Substitutions in a minibinder against a halobacterial ArsR regulator

The target is an ArsR family transcriptional regulator from Halobacteria, possibly a single domain of it: MAQHQRDDLESDAEDTPLTVLFGSGARVRIVAALLGEDEHDVNVSDLARLAGVARSTVYEHIDELVALGVVERTRTVGGSPMYRLNRDSDVGQQLAKLEGVTLRRLLEPDGQLESE

The starting minibinder is: SELERDVEEAVRLGRRSKADIEKLAEKYQNLPPKEIFAVYDEAVAAGRSIAVNIVLRIIMVIWRRRE

Predicted starting complex, target first:
């Protein structure tokens, strides 16, 4: 286990359909983490943990994601803003659909797609 | 199906944590993907958004364990 921070990055807590498609950049990991929480909002500390990034990295990306309408700031708890995926937005809806379509492809044996 | 009942129970009881999903994924890890996606497709057709998310997360864990 000494060897493999790269193995963690390559395959483990970071594996989602979106990171397979687009690579494992911080913004993709943040969006994927929020998709996985469904309608549950989370604070920045929990989002950082779920996405596998530092809290400062979440702050670097989160305001732009809110401005784009992909993420919404829902409420404040104890002075901490809470965030979730904006599933009412067109972009949010398409991201959820893209996860499903991608995951169906990822679970199909090679070869099956040629018959469709 | 048993998967459909377990998913409905998870929705009803609010059992959607990472541990809850991993337990269901372990239980159904050998179910053919076609059968799991049939449950997903039914939930989508019924407009049951929480059930859709639960099934997708189950599939995602199964995928990670195979790959």
């Amino acid at each position: 286990m000494a060897q493999h921070q790269r193995d963690d990055l390559e395959s483990d807590a970071e594996d989602t359909p979106l990171t397979v498609l687009f690579g494992s950049g911080a913004r993709v990991r943040i969006v994927a983490a929020l998709l996985g929480e469904d309608e549950h909002d989370v604070n920045v500390s929990d989002l950082a943990r779920l996405a596998g990034v530092a809290r400062s990295t979440v702050y670097e990306h989160i305001d732009e994601l809110v401005a784009l309408g992909v993420v919404e700031r829902t409420r404040t708890v104890g002075g901490s803003p809470m965030y979730r995926l904006n599933r009412d937005s067109d972009v949010g809806q398409q991201l959820a659909k893209l996860e499903g379509v991608t995951l169906r492809r990822l679970l199909e044996p090679d070869g099956q797609l040629e018959s469709e | 199906s048993e998967l459909e009942r377990d998913v409905e129970e998870a929705v009803r009881l609010g059992r959607r944590s990472k541990a809850d999903i991993e337990k269901l994924a372990e239980k159904y890890q050998n179910l053919p993907p076609k059968e799991i996606f049939a449950v997903y497709d039914e939930a989508v057709a019924a407009g049951r958004s929480i059930a859709v998310n639960i099934v997708l997360r189950i599939i995602m864990v199964i995928w990670r364990r195979r790959e």

Every structure and binding outcome here is a computed prediction, and none has been measured.

Is the P33V variant predicted to bind better or worse than its parent, the starting design? Neither, it is about the same. Proline in the binder's third helix rests against target L107, and valine, another small nonpolar residue, does likewise. Binder I59 loses its contact with that leucine at no apparent cost, and the parent stays as it is.

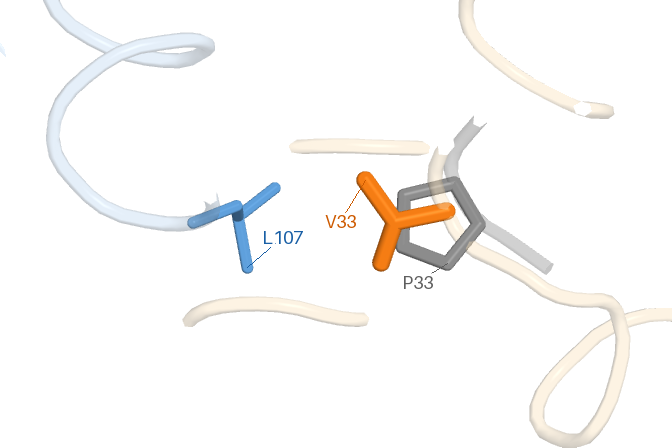
P33V beside target L107, with the old side chain in gray, the new one in orange and the target in blue. Dashes in these pictures mark polar contacts in a single prediction; the text goes by what most predictions agree on, which may be fewer bonds.

Does D41I+E67Y bring about stronger binding? No, predicted binding matches the parent, which is kept. Isoleucine gives up the salt bridge from binder D41 to target R104, while position 67 has no lasting contact either way. The binder shifts, so that its R16 pairs with target E37 and its Y40 meets target G100 and L103. These gains may offset the lost bridge and the contacts that binder N53 and W63 give up with the target's loops.

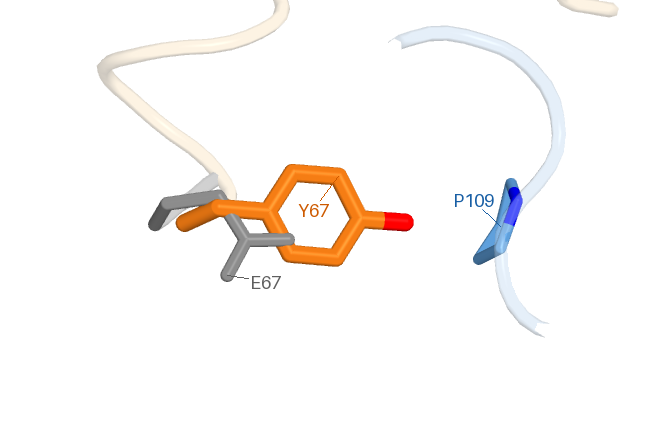
E67Y near target P109, with the parent laid onto the variant's pose.

Were the binder to carry Y40S+R66E, how would it fare? It is predicted to do far worse, and the pair is dropped. In the parent, Y40 grazes target G100 and R104, and R66 grazes target L107. The variant cannot be placed reliably on the target, so there are no new contacts to read. Losing an aromatic ring could hurt, as could adding negative charge against an acidic target, but the two effects cannot be separated.

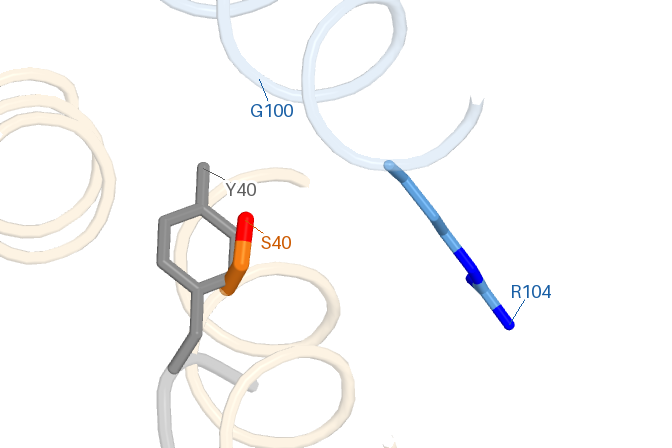
Y40S with target G100 and R104.

Does R66I disrupt the binder's association with the target? No, the modelled association is unaffected, and the parent stands. Isoleucine at the end of the binder's fourth helix brushes target L107 as lightly as arginine does. The arginine therefore seems dispensable, although this does not show that a glutamate there would be harmless.

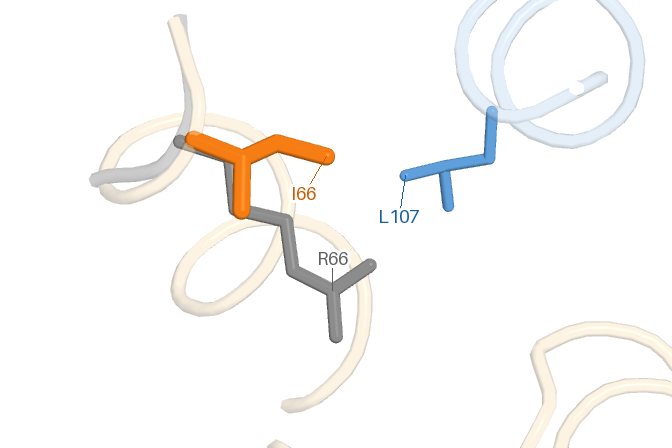
R66I with target L107.

Should we expect R16K to bind better or worse than the parent? Neither, the prediction is about level, and R16 stays. This binder loop position keeps its positive charge, and neither side chain holds on to the target. Binder R66 settles against target L107, with no evident benefit.

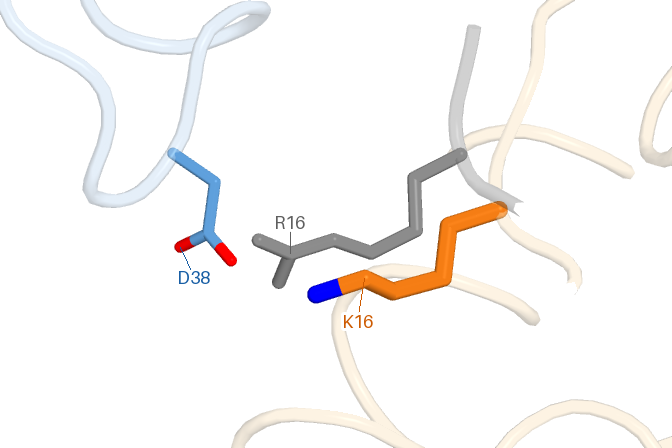
R16K with target D38.

Does R64E make for stronger binding than the parent's? No, predicted binding is far weaker, so R64 is retained. The arginine, in the binder's fourth helix, lies against target D15, in a loop that also carries D12 and E14. With glutamate, no dependable binding arrangement emerges. Repulsion between the new negative charge and that acidic loop is a likely cause.

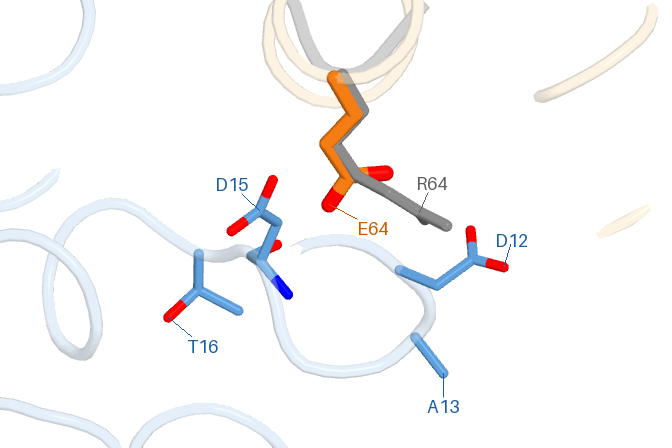
R64E with target D12, A13, D15 and T16, the variant laid onto the parent's pose.

How would a binder carrying S49N+E67R fare? It is predicted to be on par with the parent and is not taken forward. Binder position 49 trades a faint contact with target E39 for one with D38. At the binder's tip, R67 forms a salt bridge with target D15 where glutamate had no stable partner, and binder Y40 comes to rest on target G100. A new salt bridge evidently does not guarantee a gain.

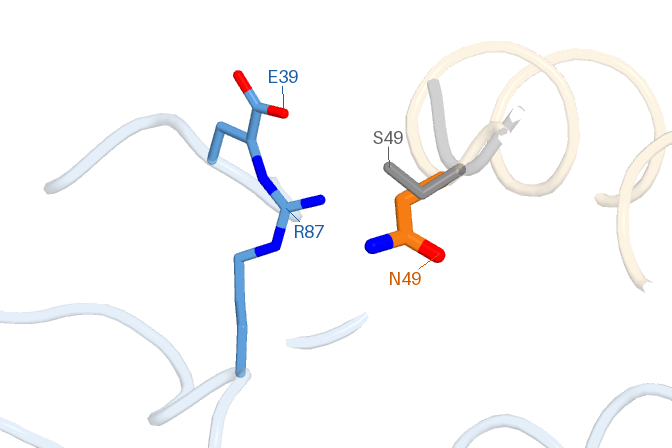
S49N with target E39 and R87.

Does I50D disrupt association with the target? No, the computed association is much the same, and the parent is unchanged. I50, in the binder's fourth helix, only skims target D38, whereas aspartate pairs with target R87. Placing an acid near target D38 and E39 may cancel what that pairing offers.

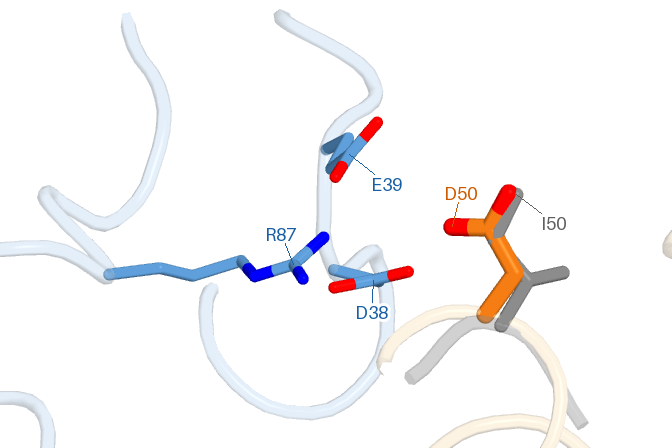
I50D with target D38, E39 and R87.

Is E67N expected to bind better or worse than the parent? Neither, it is about the same and is left behind. The binder's last residue makes no persistent target contact as glutamate or asparagine, which may be why removing its charge matters so little.

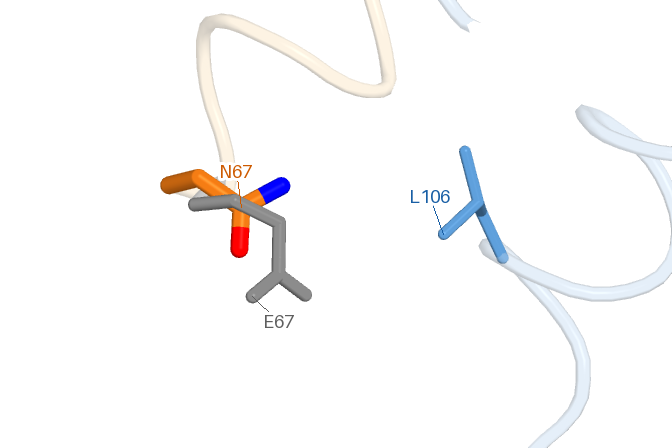
E67N with target L106.

Does I50R bring about stronger binding? Yes, stronger binding is predicted, and this variant becomes the parent. Where isoleucine hardly reaches target D38, arginine lies against target H40 and hydrogen bonds to it. Its length and positive charge plausibly suit this acidic loop.

The binder also repositions. Its Y40 meets target L103, its L56 meets target P17, and its N53 moves from target D38 to G36, while its W63 lets go of target T16 and L103. Some of the gain may come from this new seating.

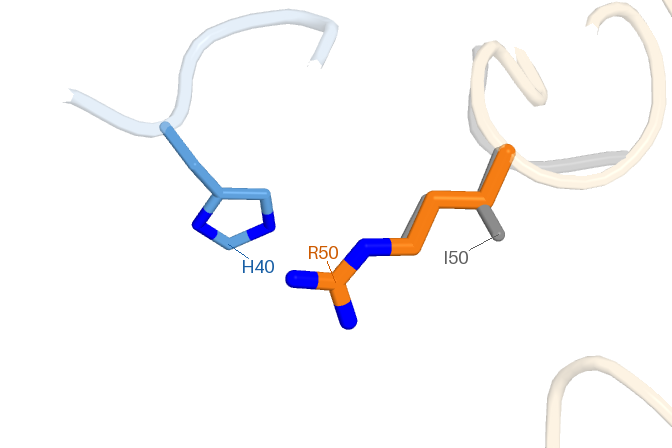
I50R with target H40, the earlier binder laid onto the variant's pose.

Were this parent to carry R50N, how would it fare? The prediction is worse, so R50 stays. The shorter, neutral asparagine loses target H40 and only grazes E39. The binder slips back toward its earlier contacts, undoing the gains at its Y40 and L56, and a salt bridge between binder R57 and target E14 also breaks. Polarity alone seems insufficient at position 50, where reach probably matters.

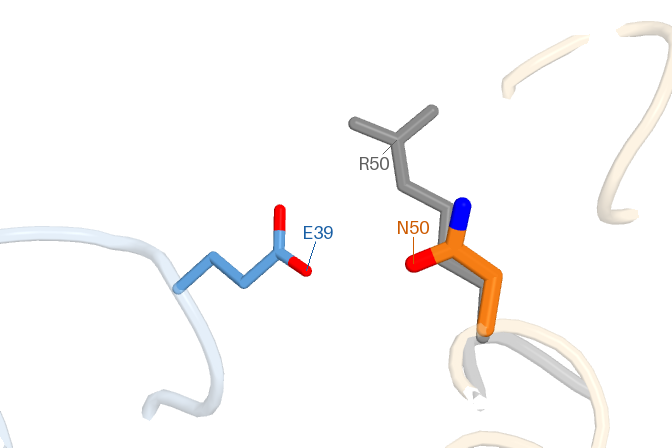
R50N with target E39, the parent laid onto the variant's pose.

Does S49R+L56F disrupt the binder's association with the target? Yes, the predicted association suffers badly, and neither substitution is kept. Binder R49 lies against target D38 as serine does, but it brings a positive charge close to target R87. Binder F56 keeps leucine's contacts with target P17, E99 and L103 and adds T16. Charge repulsion, crowding by the larger ring, or both could be responsible.

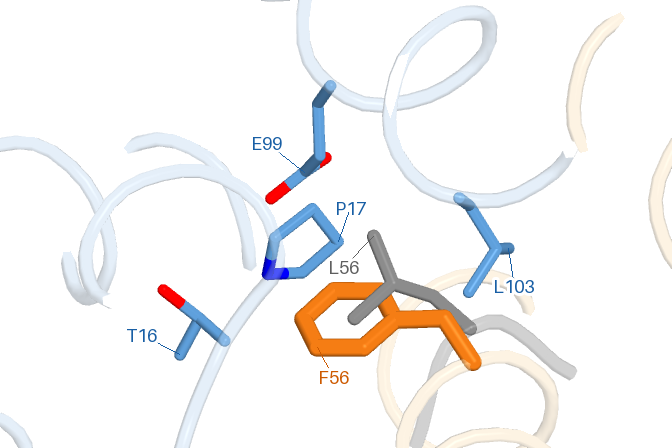
L56F with target T16, P17, E99 and L103.

Does the R57G variant bind better or worse than the parent? Far worse in the prediction, so R57 remains. Glycine removes the salt bridge to target E14 and offers no contact in its place. The binder shifts, losing the contacts of its Y40 with target L103, its N53 with target G36 and its L56 with target P17. New ones, from binder N53 to target D38 and binder W63 to target T16 and P17, do not compensate. The bridge may anchor the parent's orientation, and glycine may also loosen the fourth helix.

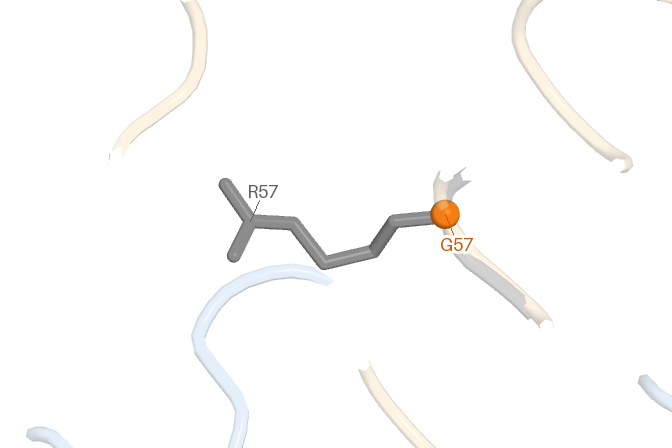
R57G, with the parent laid onto the variant's pose and no target residue close enough to draw.

Does V52K lead to stronger binding? Yes, modelled binding strengthens, and K52 joins R50 in the new parent. Valine at this spot in the fourth helix has no regular contact with the target. Lysine is long enough to form a salt bridge with target E99 and donate a hydrogen bond to the backbone of target L35. Binder R50 also gains packing and a salt bridge with target E37, so the benefit probably reflects better charge pairing across this patch.

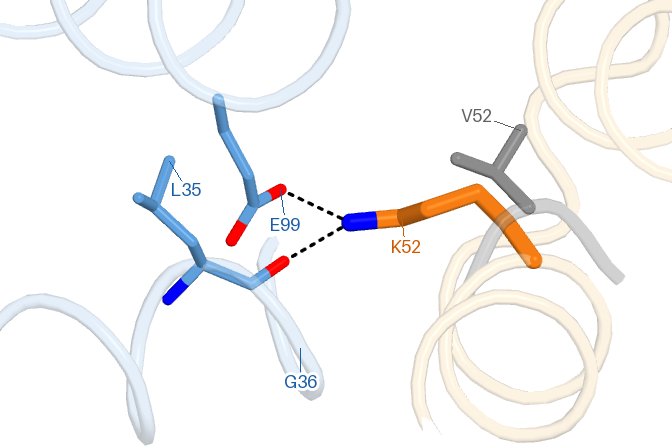
V52K with target L35, G36 and E99.

How would the binder fare with K52Y? It is predicted to do worse than the parent, which keeps its lysine. Tyrosine preserves the hydrogen bond to the backbone of target L35 and adds one to target D38, but the salt bridge with target E99 is gone. This suggests that lysine's charge supplies something a neutral hydrogen bond donor cannot.

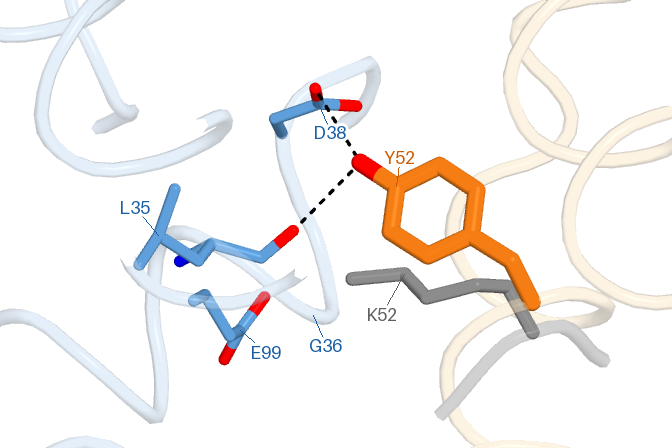
K52Y with target L35, G36, D38 and E99.

Does R50Y disrupt association with the target? No, predicted association holds level, and R50 is carried forward. Arginine lies against target E37 and H40 and forms a salt bridge with E37. Tyrosine touches and hydrogen bonds to both, and adds packing and a backbone hydrogen bond with target E39, while binder S49 loses its hydrogen bond to target D38. Position 50 apparently can do without a charge if its side chain is large and can hydrogen bond to the loop.

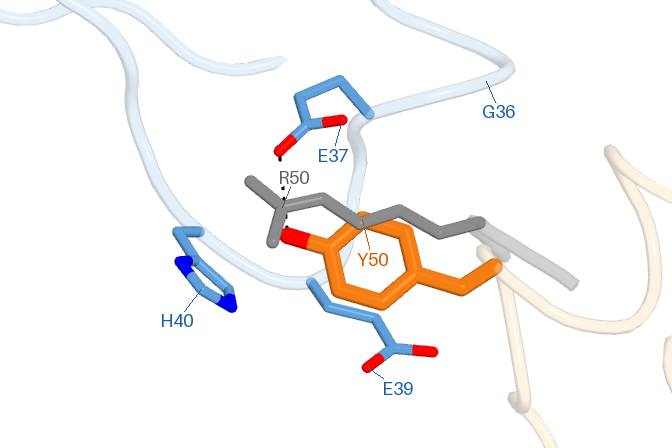
R50Y with target G36, E37, E39 and H40.

Does I36L+E67Q bind better or worse than the parent? Better, as predicted binding improves, and both substitutions pass into the new parent. Leucine in the binder's third helix just reaches target L107, where isoleucine has no settled contact, and position 67 stays unengaged. Elsewhere, binder S49 exchanges its hydrogen bond to target D38 for a backbone one, and binder R50 gains packing and a backbone hydrogen bond with the same aspartate. The contacts at the substituted positions do not explain the gain, and neither substitution can be credited alone.

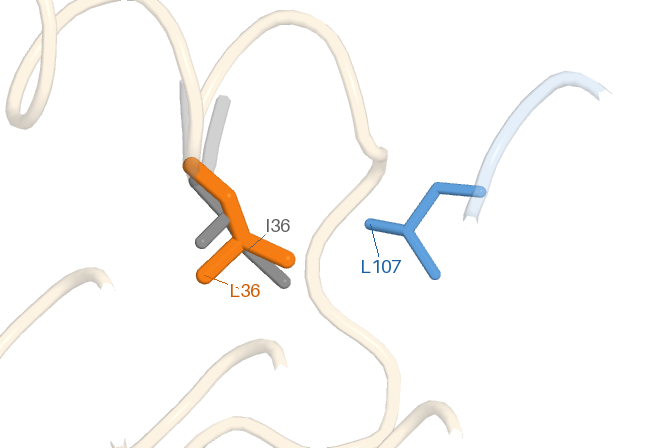
I36L with target L107.

Does E35V bring about stronger binding? No, computed binding matches the parent, and E35 stays. Neither glutamate nor valine at this position in the binder's third helix engages the target, which fits the lack of change.

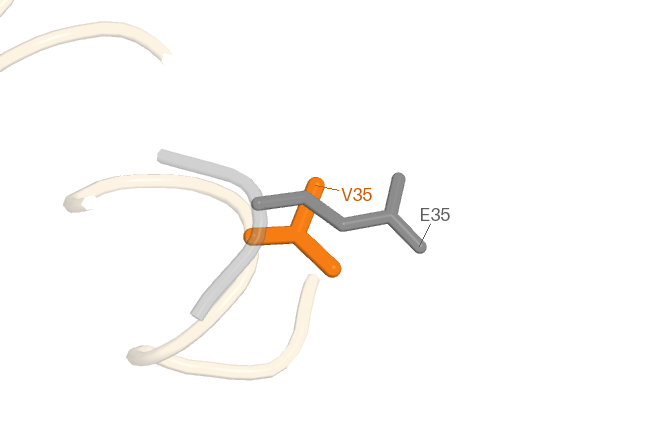
E35V, with no target residue close enough to draw.

The best design overall carries I36L+I50R+V52K+E67Q and is predicted to bind far better than the start, with a confidently modelled interface. Its sequence is: SELERDVEEAVRLGRRSKADIEKLAEKYQNLPPKELFAVYDEAVAAGRSRAKNIVLRIIMVIWRRRQ

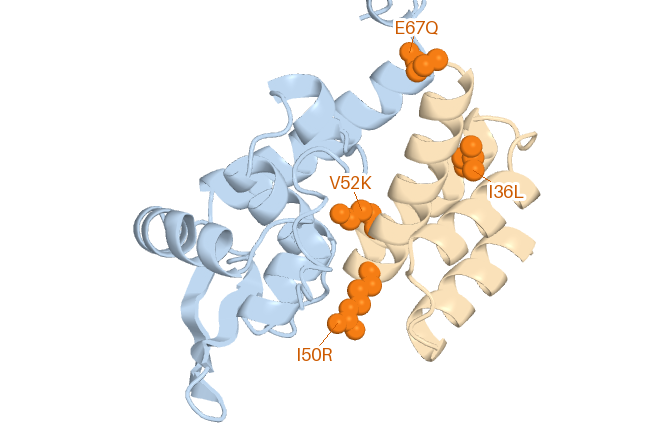
The whole final complex, with the target in pale blue, the binder in pale orange and the side chains that differ from the start as orange spheres.

The predictions favor a binder with a nonpolar center bordered by long, positively charged side chains. In the center, binder F37, Y40, L56, I59, M60 and W63 cover a target surface that includes P17, V20, L103, L106 and L107. Aromatic and aliphatic residues appear to suit these positions, though none is tested by a substitution on its own.

Around that center, the predictions favor binder K52 facing target E99, R57 facing target E14 and R64 facing target D15. Binder position 50 does best with a large hydrogen bonding residue, arginine or tyrosine, that reaches the target loop from E37 to H40. Binder R16 and D41 add salt bridges to target E37 and R104, with less evidence that they are needed, and binder positions 33, 35 and 67 tolerate the substitutions tried.

The predictions argue against reversing the charge at binder position 64, placing glycine at 57, removing the charge at 52 or shortening the side chain at 50. They also strongly disfavor Y40S+R66E and S49R+L56F, each judged only as a pair.